The target is a helix-turn-helix transcriptional regulator from Sphingomonadales, possibly a single domain of it.

Target sequence: MNADWMRTIERAELREGGKLFLLWSDGTAAELEAPSAKGPVTLGEWGHSLEWADGTELGADSLWLETLTAIGRDDARQFLQWRLANGLSLARAADELGLSRRTVAYYSNGTRPVPKAILLACKGWDASHPKRKAA

Starting minibinder sequence: MSEIEKLIEKLAKEAVELAKKLGFKSKVVRERNDDFYRVKIYFYKDDKLKLIVNLPYNYGSDTFFDYIEEVV

Computed backbone of the complex, before any changes:
């Protein structure tokens, strides 16, 4: 059994109209736009990815971000995207924001609503941690 | 593939090989977009997830900081 904060893909189905149905380990269901991959889709080991016959692979983190958008949870999507874009672990993001690791996990997986103050803090963090431009 | 991305692939291969000798199975997930390249490795023992290794290279900041998330 994985930790209760982890989201894994339980089932994926290609549907008519270029749609991709996903069922997640917590019971969340969503219908996304399917990628332009060729051939049938299969579930990667332990539900951490989707894999198409043509070699295309989409990871669970990317699919979860799209799922959060599709189900109207833009608060969690913004928070998770902030963590991933900055390469922040659960523990590091918690330290940076003054939160517990568990709270960051529940924000990232959509279990808890993400307060506006936290989303503003993420933007403030970005402003105080400028990224170098690509050379 | 950049030199840093080649290093990431080498590190991932070595980690998977070492973990296999220690009795772990692994799933490697690669993600690439305009902002980053990341190899994420999920390590299982006895069908239980034990740890996750993240190898992210962020293009905009030109940084690579690997990290481990323990599953407890």
């Amino acid at each position: 059994m994985n930790a209760d904060w982890m989201r894994t893909i339980e089932r994926a189905e290609l549907r008519e109209g270029g749609k991709l149905f996903l069922l997640w380990s917590d019971g969340t269901a969503a219908e996304l736009e399917a990628p332009s991959a060729k051939g049938p889709v299969t579930l990667g080991e332990w539900g951490h990815s989707l894999e198409w016959a043509d070699g295309t692979e989409l990871g669970a983190d990317s699919l979860w971000l799209e799922t959060l958008t599709a189900i109207g949870r833009d608060d969690a999507r913004q928070f998770l995207q902030w963590r991933l874009a900055n390469g922040l672990s659960l523990a590091r993001a918690a330290d940076e924001l003054g939160l517990s690791r568990r709270t960051v996990a529940y924000y990232s997986n959509g279990t808890r609503p993400v307060p506006k103050a936290i989303l503003l803090a993420c933007k403030g963090w970005d402003a105080s941690h400028p990224k170098r431009k690509a050379a | 593939m950049s030199e840093i991305e080649k290093l990431i692939e080498k590190l991932a291969k070595e980690a998977v090989e070492l973990a296999k000798k220690l009795g772990f199975k692994s799933k490697v997930v690669r993600e690439r977009n305009d902002d980053f390249y990341r190899v994420k490795i999920y390590f299982y023992k006895d069908d239980k997830l034990k740890l996750i290794v993240n190898l992210p290279y962020n293009y905009g900041s030109d940084t690579f900081f690997d990290y481990i998330e323990e599953v407890v």

All structures and outcomes here are computed rather than measured, with each effect judged by comparing predicted interfaces.

## Step 1: Y44K

Can lysine replace tyrosine in the binder's second strand, as in Y44K? The substitution underperforms badly in silico. Y44 lies against target W46 and H48 and hydrogen-bonds to H48, whereas lysine keeps only the W46 contact. Binder Y42 now touches W46 too, but this apparently cannot make up for losing Y44's hold on the histidine.

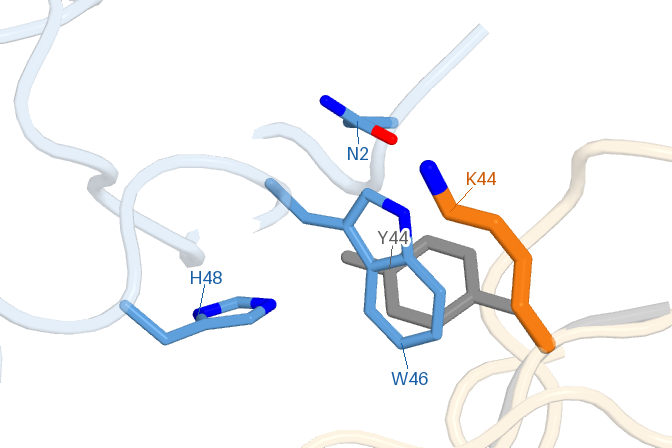
Y44K near target N2, W46 and H48, with the old side chain in gray, the new one in orange and target residues in blue. Dashes in these pictures mark polar contacts in a single prediction; the text follows the consensus of the predictions, so the two can differ.

## Step 2: E31R and D62Y

What happens with E31R in the binder's first strand and D62Y in its fourth? Together they rank far worse. Arginine removes a like-charge pairing with target D61 and still hydrogen-bonds to target S62, but loses E31's contacts with target G59 and the S62 backbone. Y62 gives up a faint contact with target R132. Binder R38 also loses its salt bridge to target D61, and binder G60 its backbone bond to target R132. This step alone cannot divide the blame.

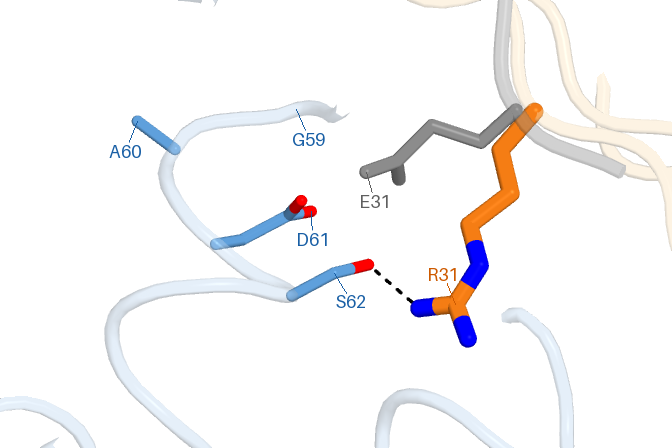
E31R beside target G59, A60, D61 and S62.

## Step 3: Y44F

Does Y44F, which removes only the hydroxyl, preserve the tyrosine's role? It comes out far behind in the prediction. Phenylalanine still rests on target W46 but loses all contact with target H48, while binder K25 and K27 slip off target W46 and E45, respectively. The hydroxyl's hydrogen bond probably holds the ring in place and steadies its neighbors.

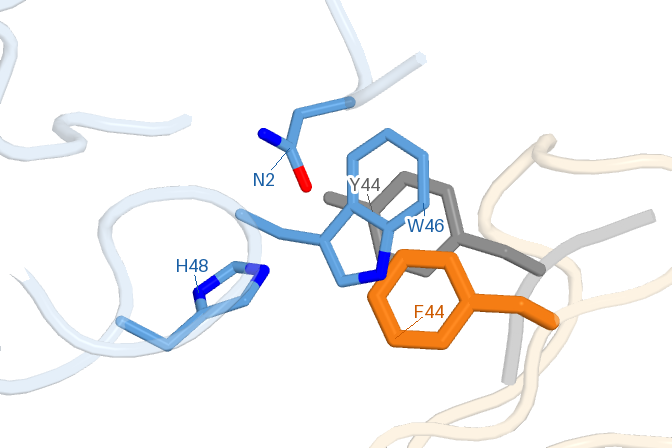
Y44F near target N2, W46 and H48.

## Step 4: E31R

How does E31R fare by itself? It ranks worse, though less severely than in step 2, suggesting that D62Y added to that loss. Arginine keeps a hydrogen bond to target S62 but leaves target G59 and the S62 backbone, and binder G60 again detaches from target R132. Glutamate can accept a hydrogen bond from a backbone amide, which arginine's side chain cannot, and that fit may outweigh the repulsion from target D61.

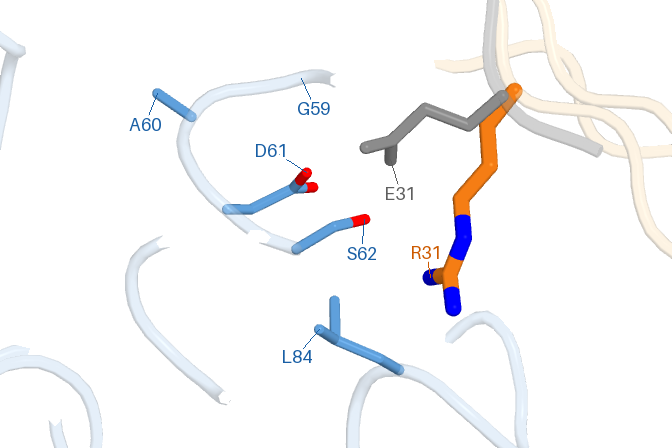
E31R with target G59, A60, D61, S62 and L84.

## Step 5: K27R and Y44R

What about arginines in the binder's first and second strands, through K27R and Y44R? The pair is expected to hurt greatly. R27 retains lysine's contacts, including salt bridges to target E51 and E57, and adds a hydrogen bond to target S49. R44 touches target W46 but abandons H48. That echoes steps 1 and 3, making Y44R the likelier main cause.

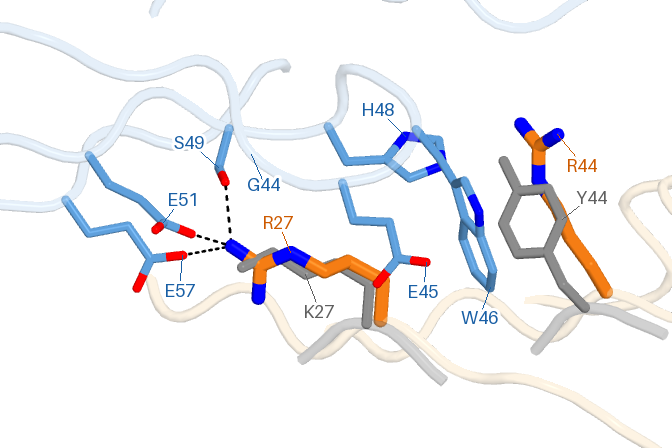
K27R and Y44R among target G44, E45, W46, H48, S49, E51 and E57.

## Step 6: R30Y and R38Q

Do R30Y and R38Q, which strip positive charges from the binder's first and second strands, make a difference? The prediction is essentially unchanged. Position 30 only grazes target E57 with either side chain. Q38 replaces the salt bridge to target D61 with a hydrogen bond, and binder E31 gains contact with that aspartate. A neutral polar partner seems adequate here, but the working design remains the starting one.

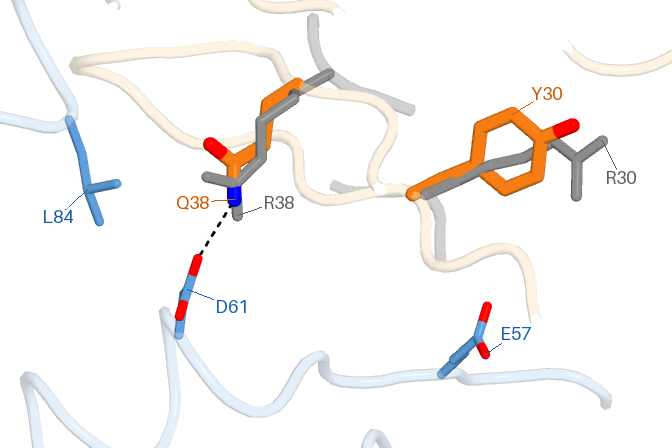
R38Q and R30Y with target E57, D61 and L84.

## Step 7: G60V and Y67T

How does the binder respond to G60V in a loop and Y67T in its fourth strand? It ranks much worse. The backbone bond from G60 to target R132 disappears, as does Y67's packing against target L88 and S89, and neither new residue finds a lasting partner. Valine may resist a loop shape that glycine allows, and threonine has less reach than tyrosine, so either could be responsible.

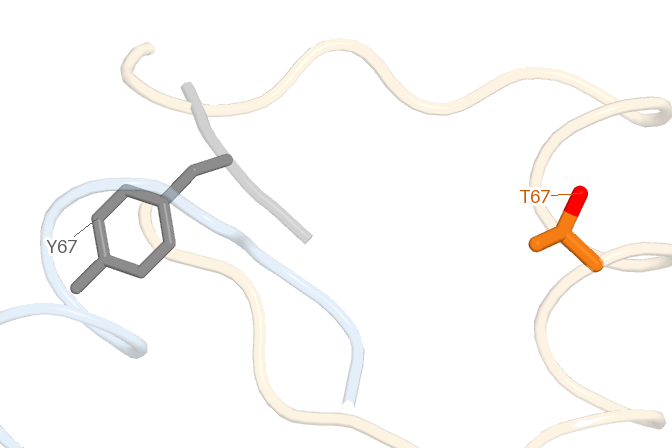
Y67T, with the old binder overlaid on the new placement and no target residue near enough to draw.

## Step 8: K25E

Does reversing a charge in the binder's first strand with K25E matter? The ranking holds about level, and the substitution is not kept. Glutamate leans on target W46 just as lysine does, so this contact probably relies on the side chain's carbon stem more than its charged tip.

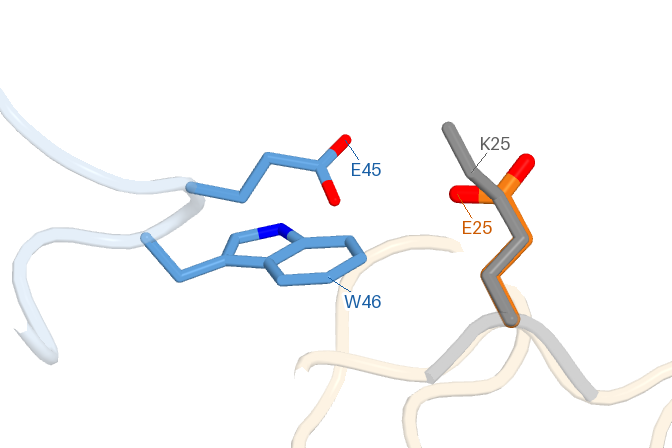
K25E beside target E45 and W46.

## Step 9: V28L and V72S

What follows from V28L in the binder's first strand and V72S at its C-terminus? They make no appreciable difference in silico and are set aside. Leucine, like valine, merely skims target E57, and serine picks up only a faint contact with target R101. Both positions appear peripheral.

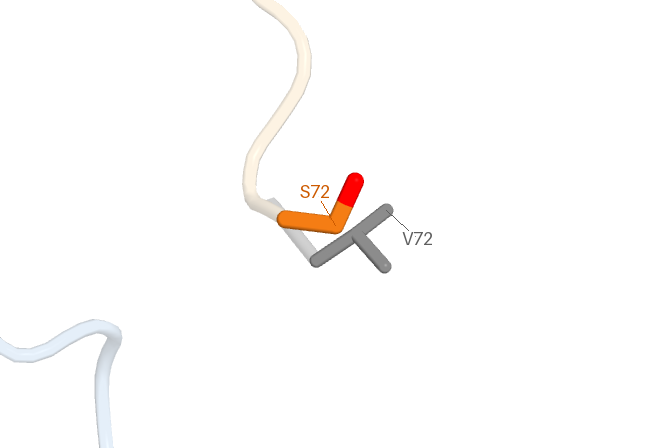
V72S, with no target residue near enough to draw.

## Step 10: Y67F

Is the hydroxyl needed in the binder's fourth strand, where Y67F removes it? The variant ranks about even with the working design, which keeps its tyrosine. F67 no longer makes steady contact with target L88 and S89, so those contacts seem dispensable, and their loss alone is unlikely to explain step 7.

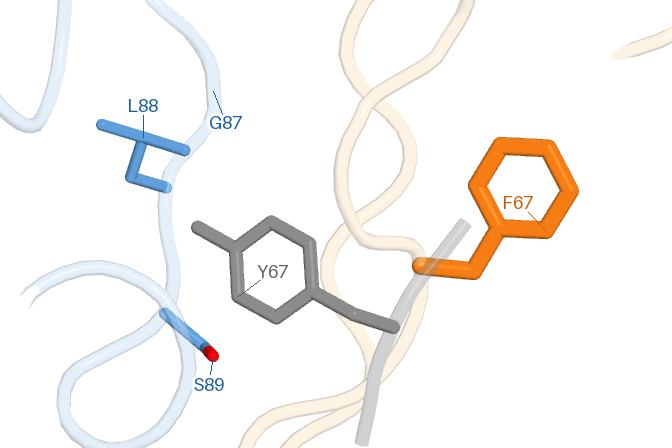
Y67F near target G87, L88 and S89.

## Step 11: R38V and K40Q

Can the binder's second strand accommodate R38V and K40Q together? This version comes out behind. Valine loses R38's salt bridge to target D61, and glutamine reduces K40's to a hydrogen bond. New contacts from binder E31 to target A60 and D61 do not rescue it. Set beside step 6, this suggests that the aspartate needs a positive partner, though the loss of a polar group at binder position 38 may also matter.

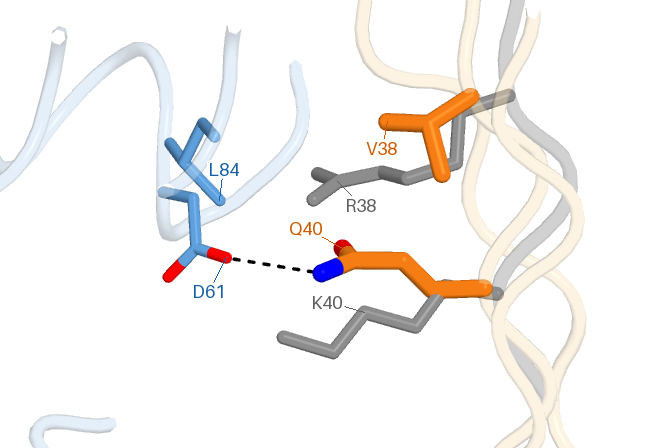
K40Q and R38V with target D61 and L84.

## Step 12: L49E and Y67E

What do the acidic substitutions L49E and Y67E do in the binder's third and fourth strands? They underperform by a wide margin. E49 settles against target M6, which leucine only brushes, and E67 leaves target L88 and S89 for R92 without forming a salt bridge. Binder Y44 also stops packing against target H48. Placing charges by these partly nonpolar surfaces may be costly, but the effects cannot be separated.

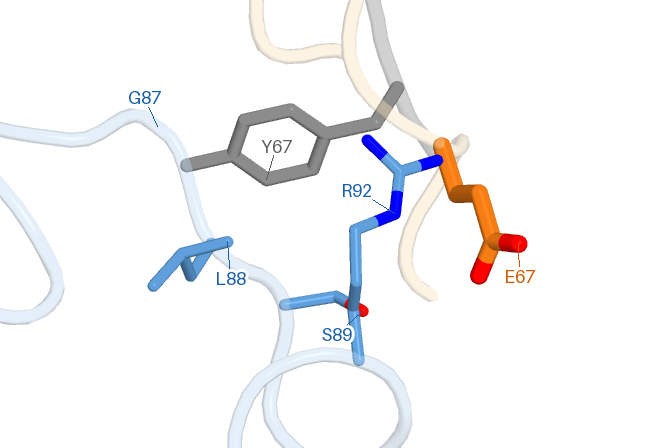
Y67E with target G87, L88, S89 and R92.

## Step 13: F65V

What does a smaller side chain do in the binder's fourth strand, as in F65V? It outperforms the starting sequence in silico and becomes the working design. Neither residue touches the target steadily in this comparison, so contacts do not explain the gain. Valine's branched shape suits strands and may help this one settle.

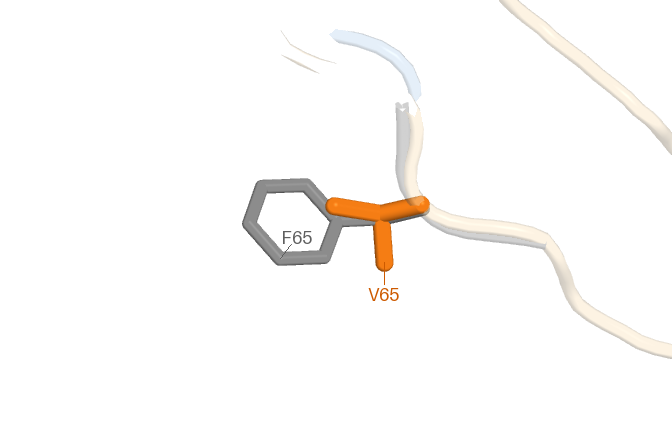
F65V, with no target residue near enough to draw.

## Step 14: K27R and E70Y

With V65 in place, how do K27R in the binder's first strand and E70Y in its fourth fare? They rank worse than the working design. R27 keeps the salt bridges to target E51 and E57 and gains a hydrogen bond to S49, but leaves E45. Y70 trades a backbone bond with target R101 for glancing contacts with W5 and R101, and binder E69 loses a salt bridge to target R83. Either site could account for the decline.

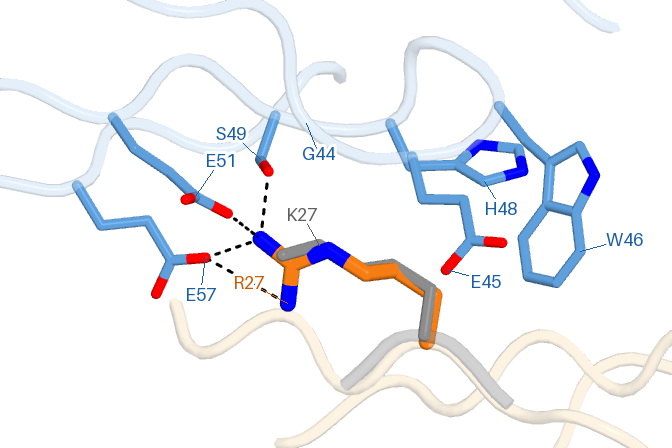
K27R among target G44, E45, W46, H48, S49, E51 and E57.

## Step 15: Y44K

Does Y44K behave differently alongside V65? Once more it falls far behind in the prediction. Lysine keeps target W46 and loses H48, as before. The disturbance also spreads, with binder L49 leaving target M6 and binder E69 no longer resting on target S89 and L90. Y44 may therefore help seat the whole binder.

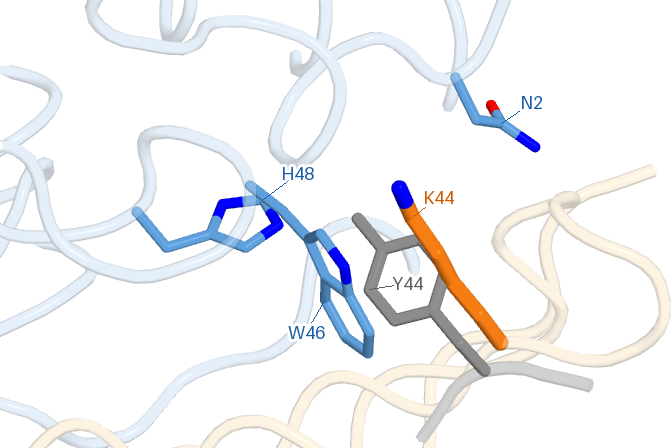
Y44K near target N2, W46 and H48.

## Step 16: K27R

What does K27R do alone in the working design? It is expected to hurt. Arginine preserves the salt bridges to target E51 and E57, adds a hydrogen bond to S49, and exchanges contact with E45 for H48. These contacts offer no clear reason for the drop, but the result shows that step 14's decline need not come from E70Y.

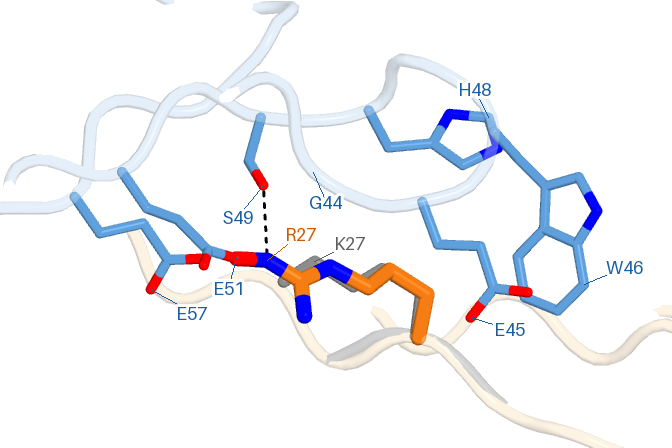
K27R with target G44, E45, W46, H48, S49, E51 and E57.

## Step 17: Y42D and Y67Q

Can polar residues replace rings in the binder's second and fourth strands, through Y42D and Y67Q? The pair ranks far worse. In the working design, Y42 lies against target H48 and Y67 against target L88 and S89. The variant cannot be placed reliably on the target, so its contacts are unknown. Aspartate favors strands poorly and may disturb the sheet, but neither substitution is isolated.

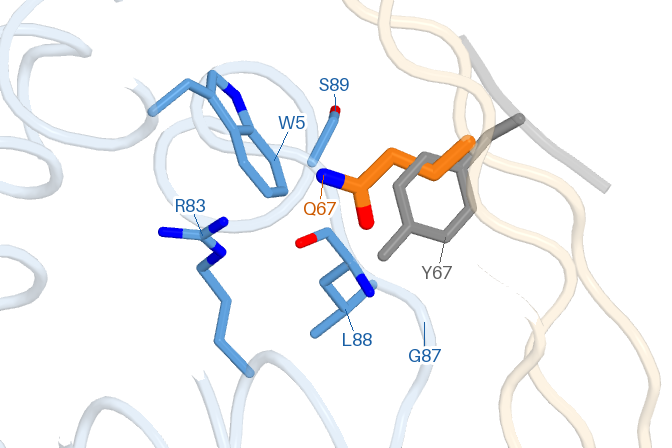
Y67Q with target W5, R83, G87, L88 and S89.

## Step 18: K27R and P56R

What happens when K27R is joined by P56R in the binder's third strand? The combination comes out ahead, and both substitutions enter the working design. R56 reaches target L84, whereas proline has no steady partner. R27 keeps all of lysine's contacts and hydrogen-bonds to target S49. Nearby, binder V29 and R30 engage target E57, while binder F36 leaves target L84.

Because K27R alone ranks worse, the gain probably comes from P56R or its interplay with R27. Arginine's long stem can cover a leucine, and replacing proline restores a backbone amide that may regularize the strand.

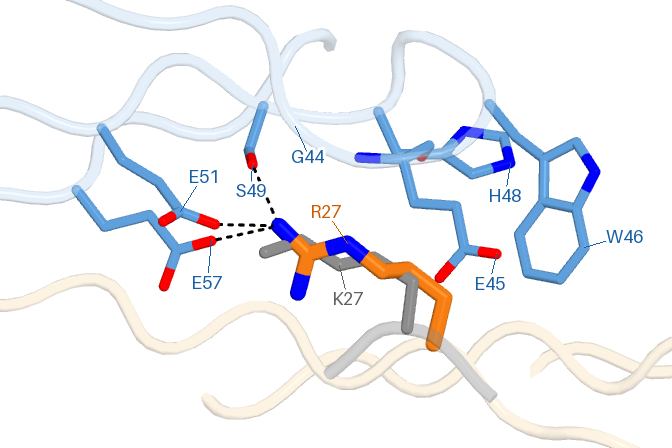
K27R amid target G44, E45, W46, H48, S49, E51 and E57.

## Step 19: Y44T and T63I

How do Y44T and T63I, in the binder's second and fourth strands, affect this working design? They underperform and are dropped. Y44 here hydrogen-bonds to target N2 and H48 and rests on W46, none of which the short threonine maintains. Position 63 shifts from target K131 to R132. Earlier steps point toward Y44T as the cause, although T63I may contribute.

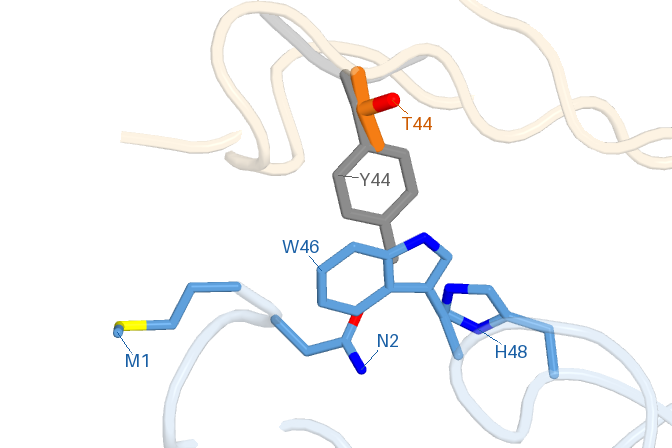
Y44T with target M1, N2, W46 and H48.

## The resulting design

The best design overall comes from step 18 and carries K27R, P56R and F65V. It ranks far better than the start, with a confidently predicted interface.

Final sequence: MSEIEKLIEKLAKEAVELAKKLGFKSRVVRERNDDFYRVKIYFYKDDKLKLIVNLRYNYGSDTFVDYIEEVV

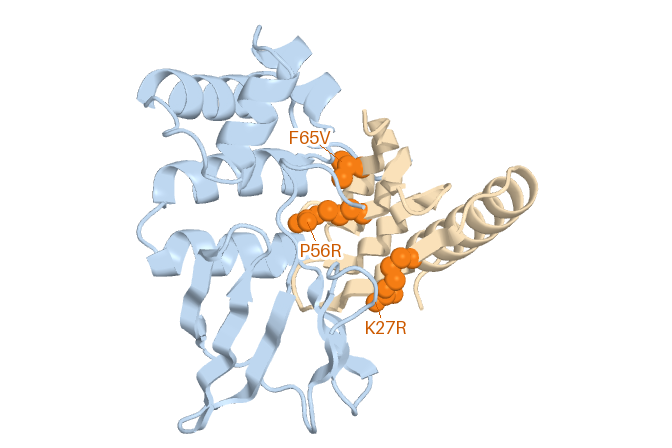
The whole final complex, with the target in pale blue, the binder in pale orange and side chains that differ from the start as orange spheres.

## What this target wants

The predictions most clearly favor tyrosine at binder position 44, with its ring against target W46 and its hydroxyl able to bond to H48. Every variant replacing it ranks worse, even with phenylalanine. Binder V29 and Y42 supply further packing around target H48.

The target's acidic residues appear to suit positive partners: binder position 27 for target E51 and E57, and binder R38 or K40 for target D61. Arginine at 27 comes out ahead only together with R56, which covers target L84. Charge matching has limits, since binder position 31 prefers glutamate, hydrogen-bonded to target S62, over arginine despite the nearby aspartate.

Along the binder's fourth strand, the predictions favor valine at 65, which ends up against target N86 and G87, and accept either tyrosine or phenylalanine at 67. Binder E69 bonds to the backbone of target L90 and A91 and pairs with R101, though it is never substituted.

Beyond replacing Y44, the changes to avoid are E31R, K27R alone, and removing the positive charges at binder positions 38 and 40 together. Replacing binder Y42, L49, G60 or D62, or putting a nonaromatic residue at 67, also looks risky, although that evidence comes only from paired substitutions.